The binder covers a patch of an AMP-dependent synthetase/ligase domain-containing protein from Pentapetalae, made up of one side of a helix, the loop that follows it and a second loop from earlier in the chain. The binder is a nanobody, numbered sequentially rather than by an antibody scheme. All structures and binding outcomes here are computed predictions, not measurements.

Target sequence: MILSGENVEPSVIEEAAMRSSLIQQIVVIGQDQRRLGAIIVPNREEVSLEAKKLMSSSSSIQETEAVKKILREELRKWTWDCSFQVNGPVLVVEEAFTVDNGLMTPTMKVKRDQVSSLYRHQIEELYK

Starting nanobody: QVQLVESGGGLVQAGGSLRLSCAASGRSISDYDVGWFRQAPGKERDIVAAIFAGSDSTYYADSVKGRFTISRDNAKNTVYLQMNSLKPEDTAVYYCNAILNDEGTSVKKESWGQGTQVTVSS

Predicted starting complex, target first:
């Protein structure tokens, strides 16, 4: 993956991020962009608990906004030691990547190109 | 490039307190995510606490939660780690690390301090 002329190893970043108990699956995005983004399938129960805490301390924040804020900070924390930071757009998706829906190999590897293709329109909108 | 100098380490008895300082120069520390890390002999370097640029949200490792407090003083261009209720297992070299929060790029731009020794005796 190329980011502003730099070679990026997305699997290294993805492995680091998946150490978080809040992240079920992640695909790093941002081919030929200035900033790395991510498509995240959250661990719904864990993220919802954290989102409710944040919502109770702020009367105006909605759950979808709280979830994105929590996941952005999780990414900053867990990818701290990586050579690149995931500080661009985050797309939160509810459908897990599976062998059955064609987004995961039988060896349990997420198919980056298939996931990126599925969400291409949303990705393009987020990078505008 | 930001330069970082840690200070405030020393020898303290269990139950005591220390305040570490990470003094920045060359650029405003307000532009950086700043983390305190520690490394005991023969162990990997571990994150202890962090404060994030913009939001000033904080993170604490479970082992220090409730005992340590990270804070940022932009007027003094310094990040602090207040360490209370110190235990012998807190003995380590403590490092501050600053990562530029530059939303124009994901290329990591970081600086490390030289470290300050904290020794907690029983």
């Amino acid at each position: 993956m190329i980011l502003s002329g730099e070679n990026v190893e997305p699997s290294v970043i993805e492995e680091a991020a998946m150490r978080s108990s809040l992240i079920q699956q992640i695909v790093v995005i941002g081919q030929d962009q200035r900033r790395l983004g991510a498509i995240i399938v959250p661990n719904r129960e864990e993220v919802s608990l954290e989102a409710k805490k944040l919502m109770s301390s702020s009367s105006s924040i909605q759950e979808t906004e709280a979830v994105k804020k929590i996941l952005r900070e999780e990414l900053r924390k867990w990818t701290w030691d990586c050579s690149f930071q995931v500080n661009g757009p985050v797309l939160v998706v509810e459908e897990a990547f599976t062998v059955d829906n064609g987004l995961m190999t039988p060896t349990m590897k997420v198919k980056r190109d298939q996931v990126s293709s599925l969400y291409r329109h949303q990705i393009e909108e987020l990078y505008k | 490039q930001v330069q970082l100098v840690e200070s405030g380490g020393g020898l303290v008895q269990a139950g005591g307190s220390l305040r570490l300082s990470c003094a920045a120069s060359g650029r405003s520390i307000s532009d950086y995510d700043v983390g305190w890390f520690r490394q005991a002999p023969g162990k990997e370097r571990d994150i202890v606490a962090a404060i994030f640029a913009g939001s000033d949200s904080t993170y604490y490792a479970d082992s220090v939660k409730g005992r340590f407090t990270i804070s940022r003083d932009n007027a003094k261009n310094t990040v602090y780690l207040q360490m209370n209720s110190l235990k012998p297992e807190d003995t380590a070299v403590y490092y501050c690390n600053a990562i530029l929060n530059d939303e124009g790029t994901s290329v990591k731009k970081e600086s490390w301090g030289q470290g300050t020794q904290v020794t907690v005796s029983s």

On the target, the helix presents Glu73, Arg76 and Lys77, the following loop runs from Trp80 to Asn87, and the second loop carries Arg34, Arg35 and Leu36. Each round is compared with the reference, the best design so far, which is initially the starting nanobody. Changes are always in the binder.

## Round 1: positions 57 and 108

Ser57→Tyr comes with Lys108→Gly. The serine hydrogen-bonds to the target's Glu73, while the lysine bonds to the backbone of Trp80, Cys82 and Ser83. Versus the reference, this variant is probably a far weaker binder. The model cannot place it with confidence. Losing the lysine's grip or crowding Glu73 could each be responsible.

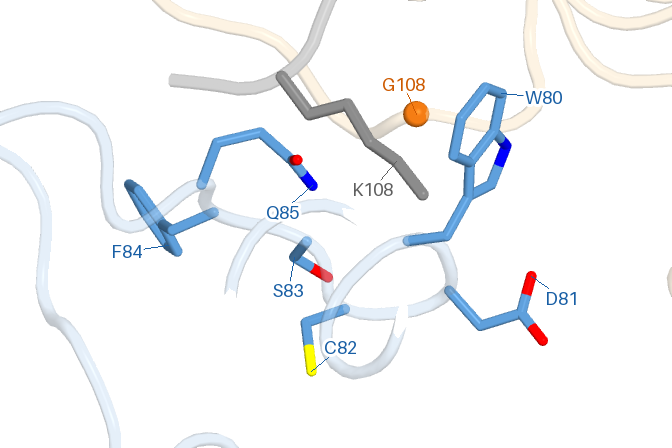
Lys108→Gly overlaid on the earlier pose beside target residues Trp80 to Gln85, with the old side chain gray, the new one orange and the target blue. Dashes in these pictures mark polar contacts in a single prediction; some don't hold up in repeat predictions, and the text doesn't count them.

## Round 2: positions 106 and 108

Ser106→Gly accompanies Lys108→Phe. Ser106 hydrogen-bonds to the target's Arg34, Leu36, Gln85 and Asn87, and Lys108 holds the Trp80 loop. The variant is dropped, with far worse predicted binding. No reliable pose emerges, plausibly because neither new residue has a side chain able to hydrogen-bond.

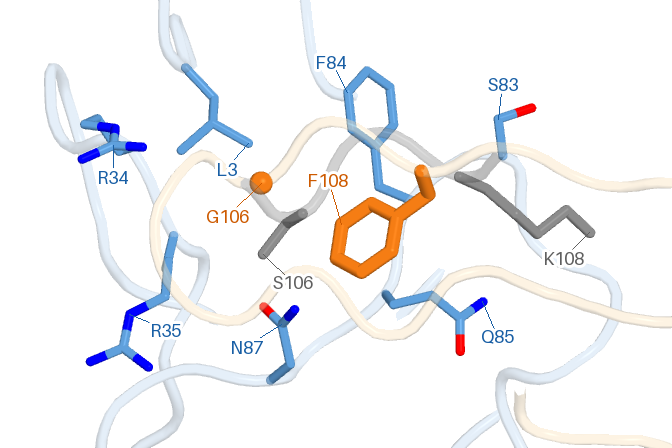
Ser106→Gly and Lys108→Phe overlaid on the earlier pose, near target Arg34, Ser83, Gln85 and Asn87.

## Round 3: positions 33 and 55

The changes are Asp33→Glu and Ser55→His. Asp33 forms a salt bridge with the target's Arg76 and rests against Trp80; Ser55 only grazes Lys69 and Glu73. The variant should bind less tightly than the reference. Glu33 keeps the bridge but leaves Trp80, His55 finds no steady partner, and Lys108 loses its backbone pairing with Ser83. The longer acid may fit less well, though the histidine could contribute.

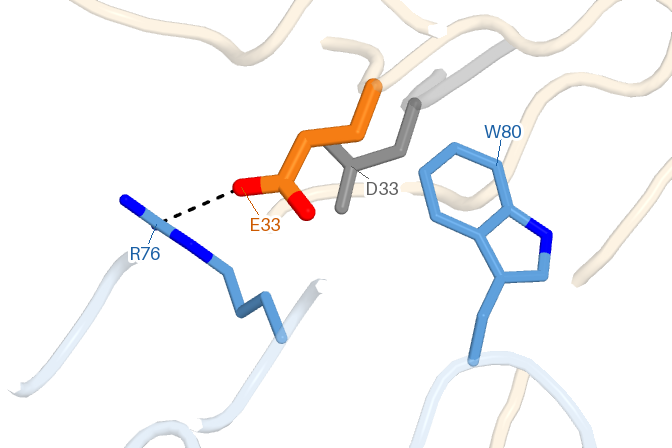
Asp33→Glu with target Arg76 and Trp80.

## Round 4: positions 103 and 105

Glu103→Ala is paired with Thr105→Asp in CDR3. Glu103 hardly reaches the target's Arg35 and Asn87, and Thr105 bonds to Asn87 through its backbone. This variant is probably the stronger binder, and it becomes the reference. The backbone of Ala103 now bonds to Arg35, Asp105 keeps the Asn87 bond and leans on Arg34, and the binder's Asp102 gains a salt bridge with Arg35. Together, the changes seem to position the loop's negative charge better against the two arginines.

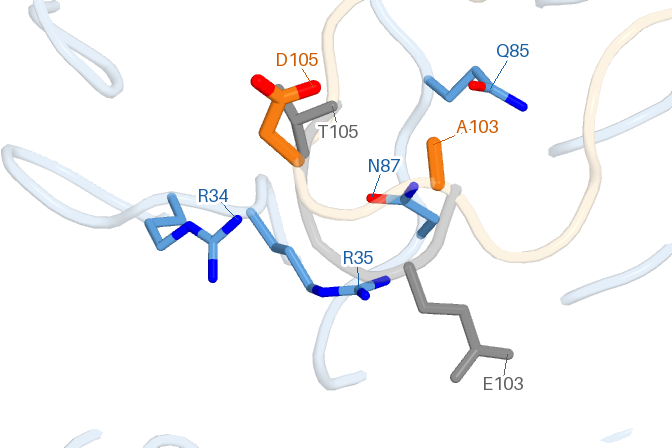
Glu103→Ala and Thr105→Asp with target Arg34, Arg35 and Asn87.

## Round 5: positions 101 and 107

Asn101→Val comes with Val107→Ala. Asn101 hydrogen-bonds to the target's Arg76, and Val107 lies against Phe84. The variant is a keeper, predicted to bind better, and is the new reference. Val101 nestles against Arg76, and Ala107 still reaches Phe84. Elsewhere, the binder's Phe52 gains contact with Glu73, while Asp105 leaves Arg34. Valine may suit the arginine's hydrocarbon stem, but either change could account for the gain.

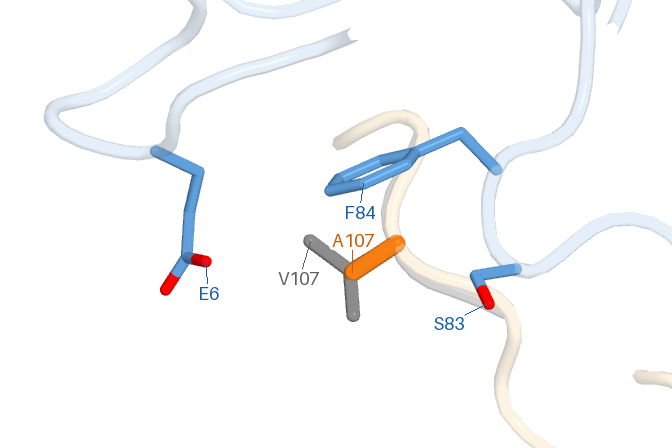
Val107→Ala with target Ser83 and Phe84.

## Round 6: positions 35 and 52

Gly35→Pro accompanies Phe52→Tyr. Gly35 just brushes the target's Trp80, whereas Phe52 spans Glu73, Arg76, Lys77 and Trp80. The variant should bind less tightly than the reference. Pro35 meets Trp80 and Tyr52 hydrogen-bonds to it, but the pose shifts, and the binder's Asp33 and Asn97 lose their hold on that ring. The added atoms probably disturb an already close fit.

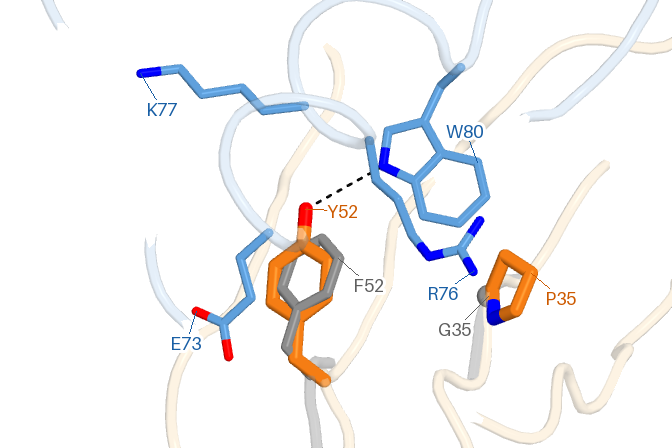
Gly35→Pro and Phe52→Tyr with target Glu73, Arg76, Lys77 and Trp80, the old binder overlaid on the new pose.

## Round 7: positions 97 and 99

The changes are Asn97→Val and Ile99→Val. Asn97 hydrogen-bonds to the target's Trp80, and Ile99 sits against it. Versus the reference, this variant is probably much the weaker binder. Val99 stays on the ring, but Val97 scarcely reaches it, and the binder's Ala50 loses contact too. The tryptophan seems to need both its polar partner and close hydrophobic cover.

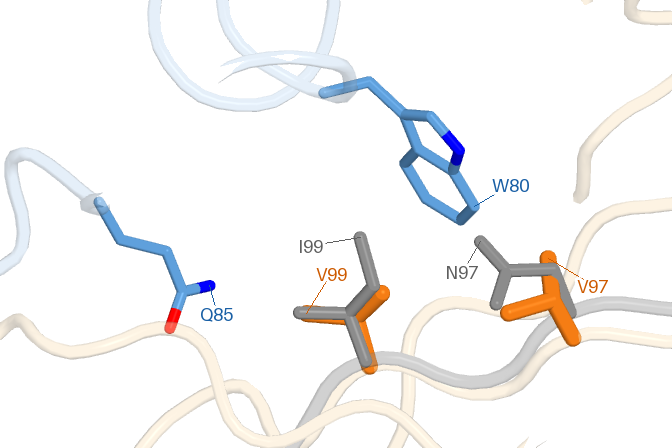
Asn97→Val and Ile99→Val with target Trp80 and Gln85.

## Round 8: positions 35 and 59

Gly35→Gln is paired with Tyr59→Pro. Gly35 lies at the edge of the target's Trp80, and Tyr59 rests on Lys77. The variant is discarded, as predicted binding is far worse. Its placement is uncertain. Glutamine may crowd the tryptophan, while proline removes an aromatic contact and may distort the binder's strand.

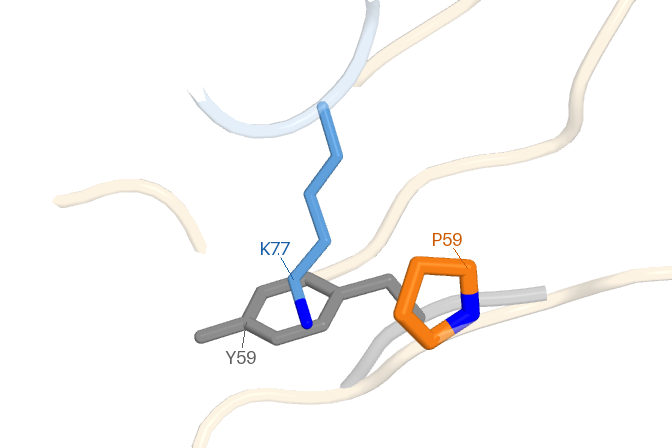
Tyr59→Pro overlaid on the earlier pose beside target Lys77.

## Round 9: position 101

Val101→Arg replaces a side chain that lies against the target's Arg76. The variant should bind less tightly than the reference. Arg101 keeps that contact but brings two positive charges close together, so repulsion is the likely cost.

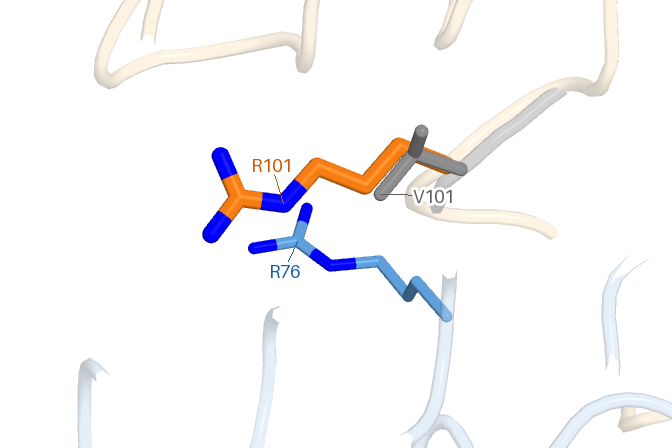
Val101→Arg with target Arg76.

## Round 10: positions 101 and 105

Val101→Gly comes with Asp105→Pro. Val101 contacts the target's Arg76, and the backbone of Asp105 bonds to Asn87. This variant is probably far weaker than the reference. Both new residues make backbone bonds to Asn87, and the binder's Asp102 bridges to Arg76. However, the bonds from Ala53 to Arg76, Asn97 to Trp80 and Gly104 to Arg34 disappear. Altered backbone flexibility may reshape CDR3 at the expense of established contacts.

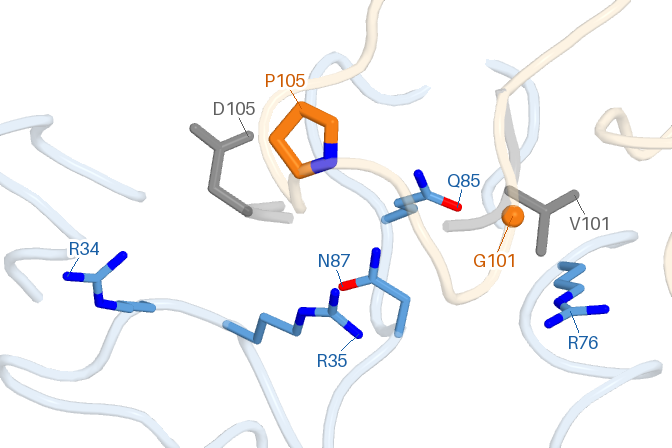
Val101→Gly and Asp105→Pro with target Arg34, Arg76, Gln85 and Asn87.

## Round 11: positions 103 and 108

Ala103→Asn accompanies Lys108→Arg. Ala103 only skims the target's Asn87 in this reference, and Lys108 bonds to the backbone of Trp80, Cys82 and Ser83. The variant is dropped, with much worse predicted binding. Asn103 remains peripheral, and Arg108 keeps the bonds while also pressing against Trp80, Asp81 and Ser83. The binder's Ala53 and Val101 both lose Arg76. Arginine's larger head may displace the binder, although the contacts do not fully explain so large a loss.

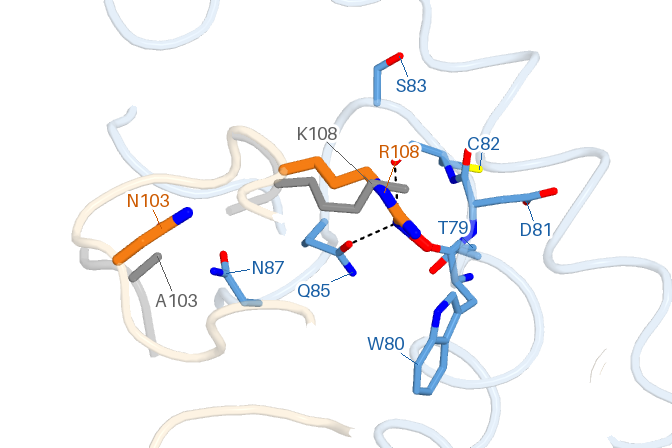
Ala103→Asn and Lys108→Arg with target Trp80, Asp81, Cys82, Ser83 and Asn87.

## Round 12: positions 52 and 106

The changes are Phe52→Trp and Ser106→Tyr. Phe52 covers the target's helix and Trp80, while Ser106 links both target loops. The variant should bind far less tightly than the reference. Trp52 keeps the same partners. Tyr106 reaches Leu3, Gly30, Gln33 and Phe84 but gives up the serine's hydrogen bonds, and Ala53 and Val101 again lose Arg76. Extra bulk appears a poor substitute for that polar network.

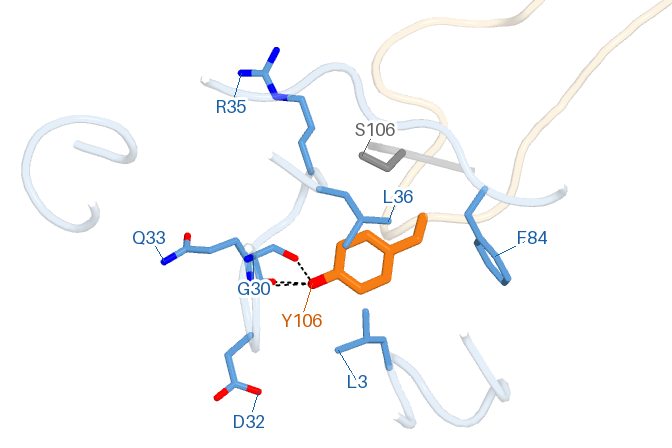
Ser106→Tyr with target Leu3, Gly30, Gln33, Leu36 and Phe84.

## Round 13: positions 33 and 97

Asp33→Glu is paired with Asn97→Gly. Both original residues contact the target's Trp80, and Asp33 also bridges to Arg76. Versus the reference, this variant is probably a much weaker binder. No dependable pose is found. Lengthening the acid while removing the asparagine may leave Trp80 poorly held.

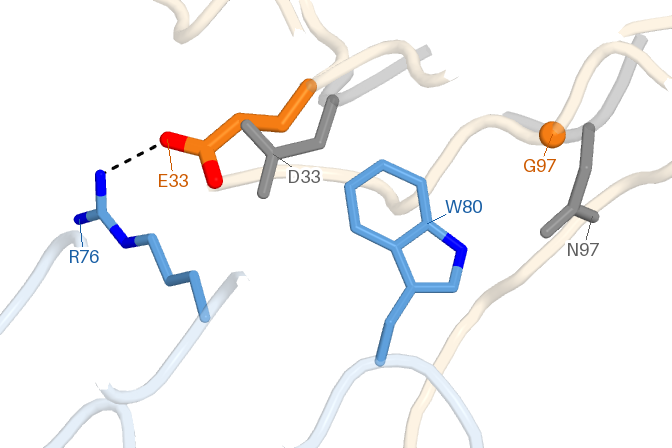
Asp33→Glu and Asn97→Gly with target Arg76 and Trp80.

## Round 14: positions 53 and 99

Ala53→Gln comes with Ile99→Tyr. The backbone of Ala53 bonds to the target's Arg76, and Ile99 flanks Trp80. The variant is set aside, predicted to bind far worse. The model settles on no clear arrangement; either larger side chain could crowd the interface.

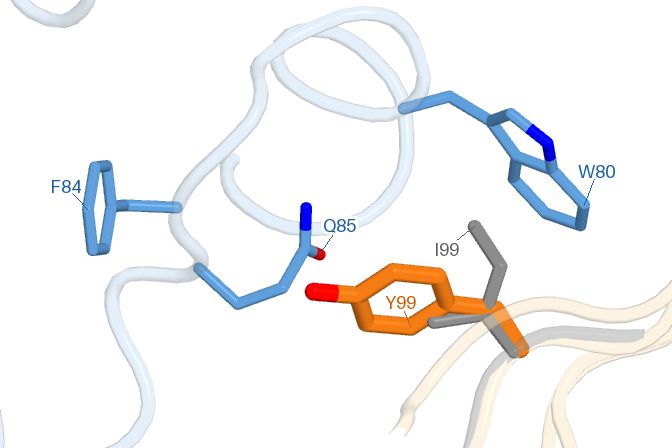
Ile99→Tyr overlaid on the earlier pose beside target Trp80, Phe84 and Gln85.

## Round 15: positions 97 and 106

Asn97→Met accompanies Ser106→Val. Asn97 hydrogen-bonds to the target's Trp80, and Ser106 to Arg34, Leu36, Gln85 and Asn87. The variant should bind much less tightly than the reference. Met97 touches Trp80 without the bond, Val106 only grazes Arg34, and the binder's Gly104 and Asp105 lose their backbone bonds. Nonpolar replacements apparently cannot hold CDR3 in place.

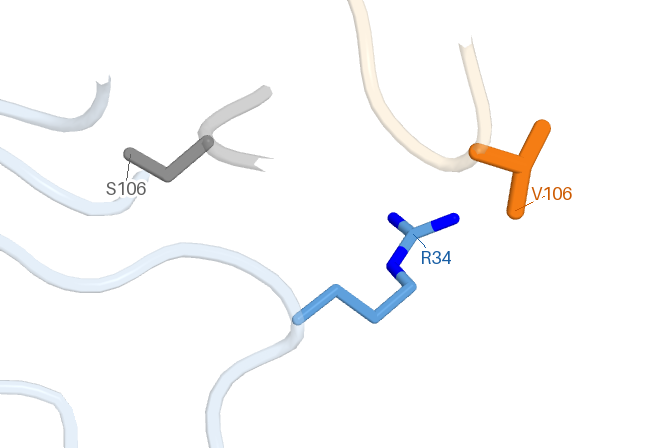
Ser106→Val near target Arg34, with the old binder overlaid on the new pose.

## Round 16: position 104

Gly104→Glu alters a residue whose backbone bonds to the target's Arg34. This variant is probably the stronger binder, and it takes over as the reference. Glu104 forms a salt bridge with Arg34 and a backbone bond to Arg35. The gain belongs to this single change and likely reflects a better charge match with the arginine pair.

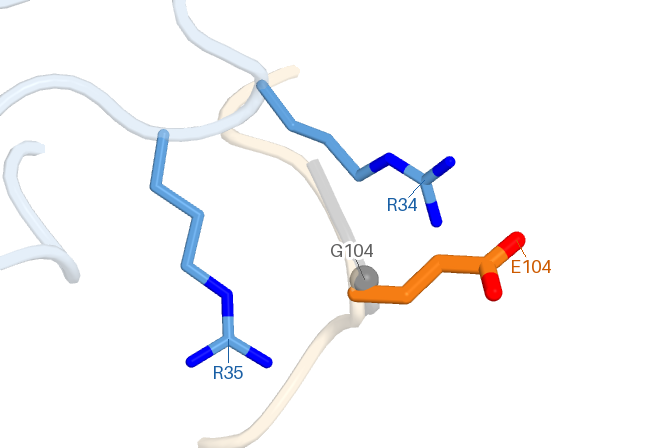
Gly104→Glu with target Arg34 and Arg35.

## Round 17: position 99

Ile99→Tyr is now made alone, where the isoleucine borders the target's Trp80. The variant is dropped, with far worse predicted binding. Again no trustworthy pose appears. Tyrosine is probably too large here, which could suffice to explain round 14.

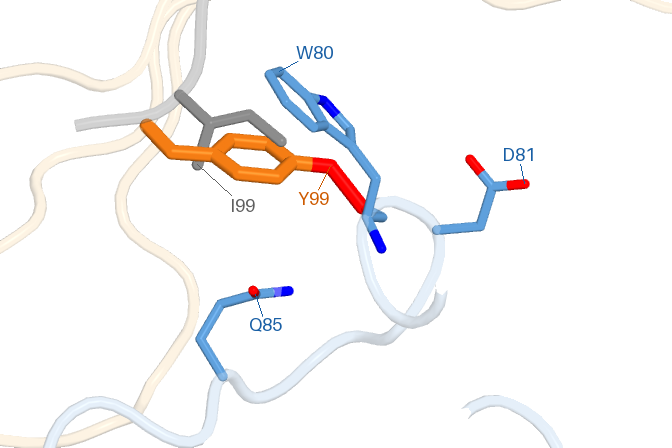
Ile99→Tyr with target Trp80, Asp81 and Gln85.

## Round 18: position 33

Asp33→Asn changes the residue that bridges to the target's Arg76 and touches Trp80. The variant should bind far less tightly than the reference. Asn33 stays against Trp80, but the salt bridge is gone and the binder's Val101 also loses Arg76. Since the shape hardly changes, the missing charge is the likely cause.

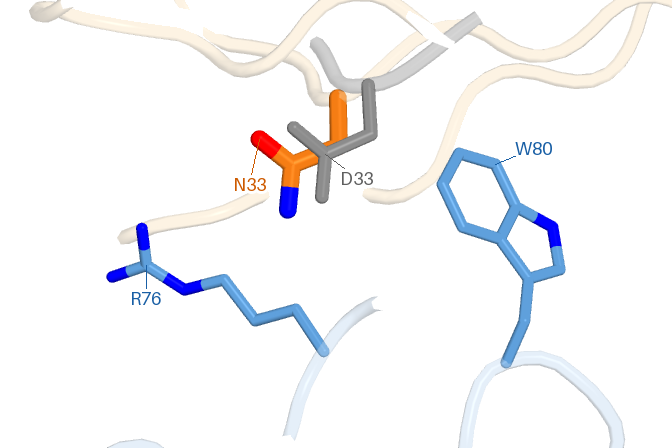
Asp33→Asn with target Arg76 and Trp80.

The best design overall is the round 16 variant, carrying Asn101→Val, Glu103→Ala, Gly104→Glu, Thr105→Asp and Val107→Ala, all in CDR3. It is predicted to bind far better than the starting nanobody, with a confidently modelled interface.

Final nanobody: QVQLVESGGGLVQAGGSLRLSCAASGRSISDYDVGWFRQAPGKERDIVAAIFAGSDSTYYADSVKGRFTISRDNAKNTVYLQMNSLKPEDTAVYYCNAILVDAEDSAKKESWGQGTQVTVSS

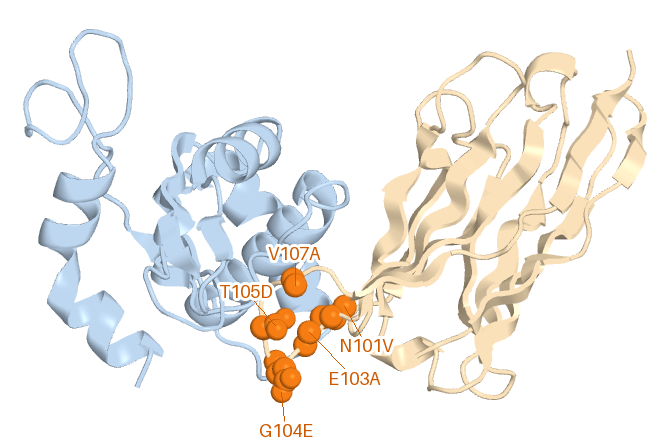
The final complex, with the target pale blue, the binder pale orange and side chains that differ from the start as orange spheres.

The predictions favor a close fit around the target's Trp80, formed by the binder's Phe37, Ala50, Phe52 and Ile99, with Asn97 supplying a hydrogen bond. Along the target's helix, they favor a short acid at binder position 33 and valine at 101 for Arg76, serines at 55 and 57 for Glu73, and Tyr59 over Lys77. The target's Arg34 and Arg35 suit an acidic CDR3, with Glu104 and Asp102 forming the salt bridges.

The binder's small, polar Ser106 and slender Lys108 tie it to the target's backbone. Every variant replacing either of them, or Asn97, is predicted to be far weaker, though always alongside a second change. The single changes give the clearest things to avoid: positive charge at 101 beside Arg76, loss of the charge at 33, and a bulky aromatic at 99.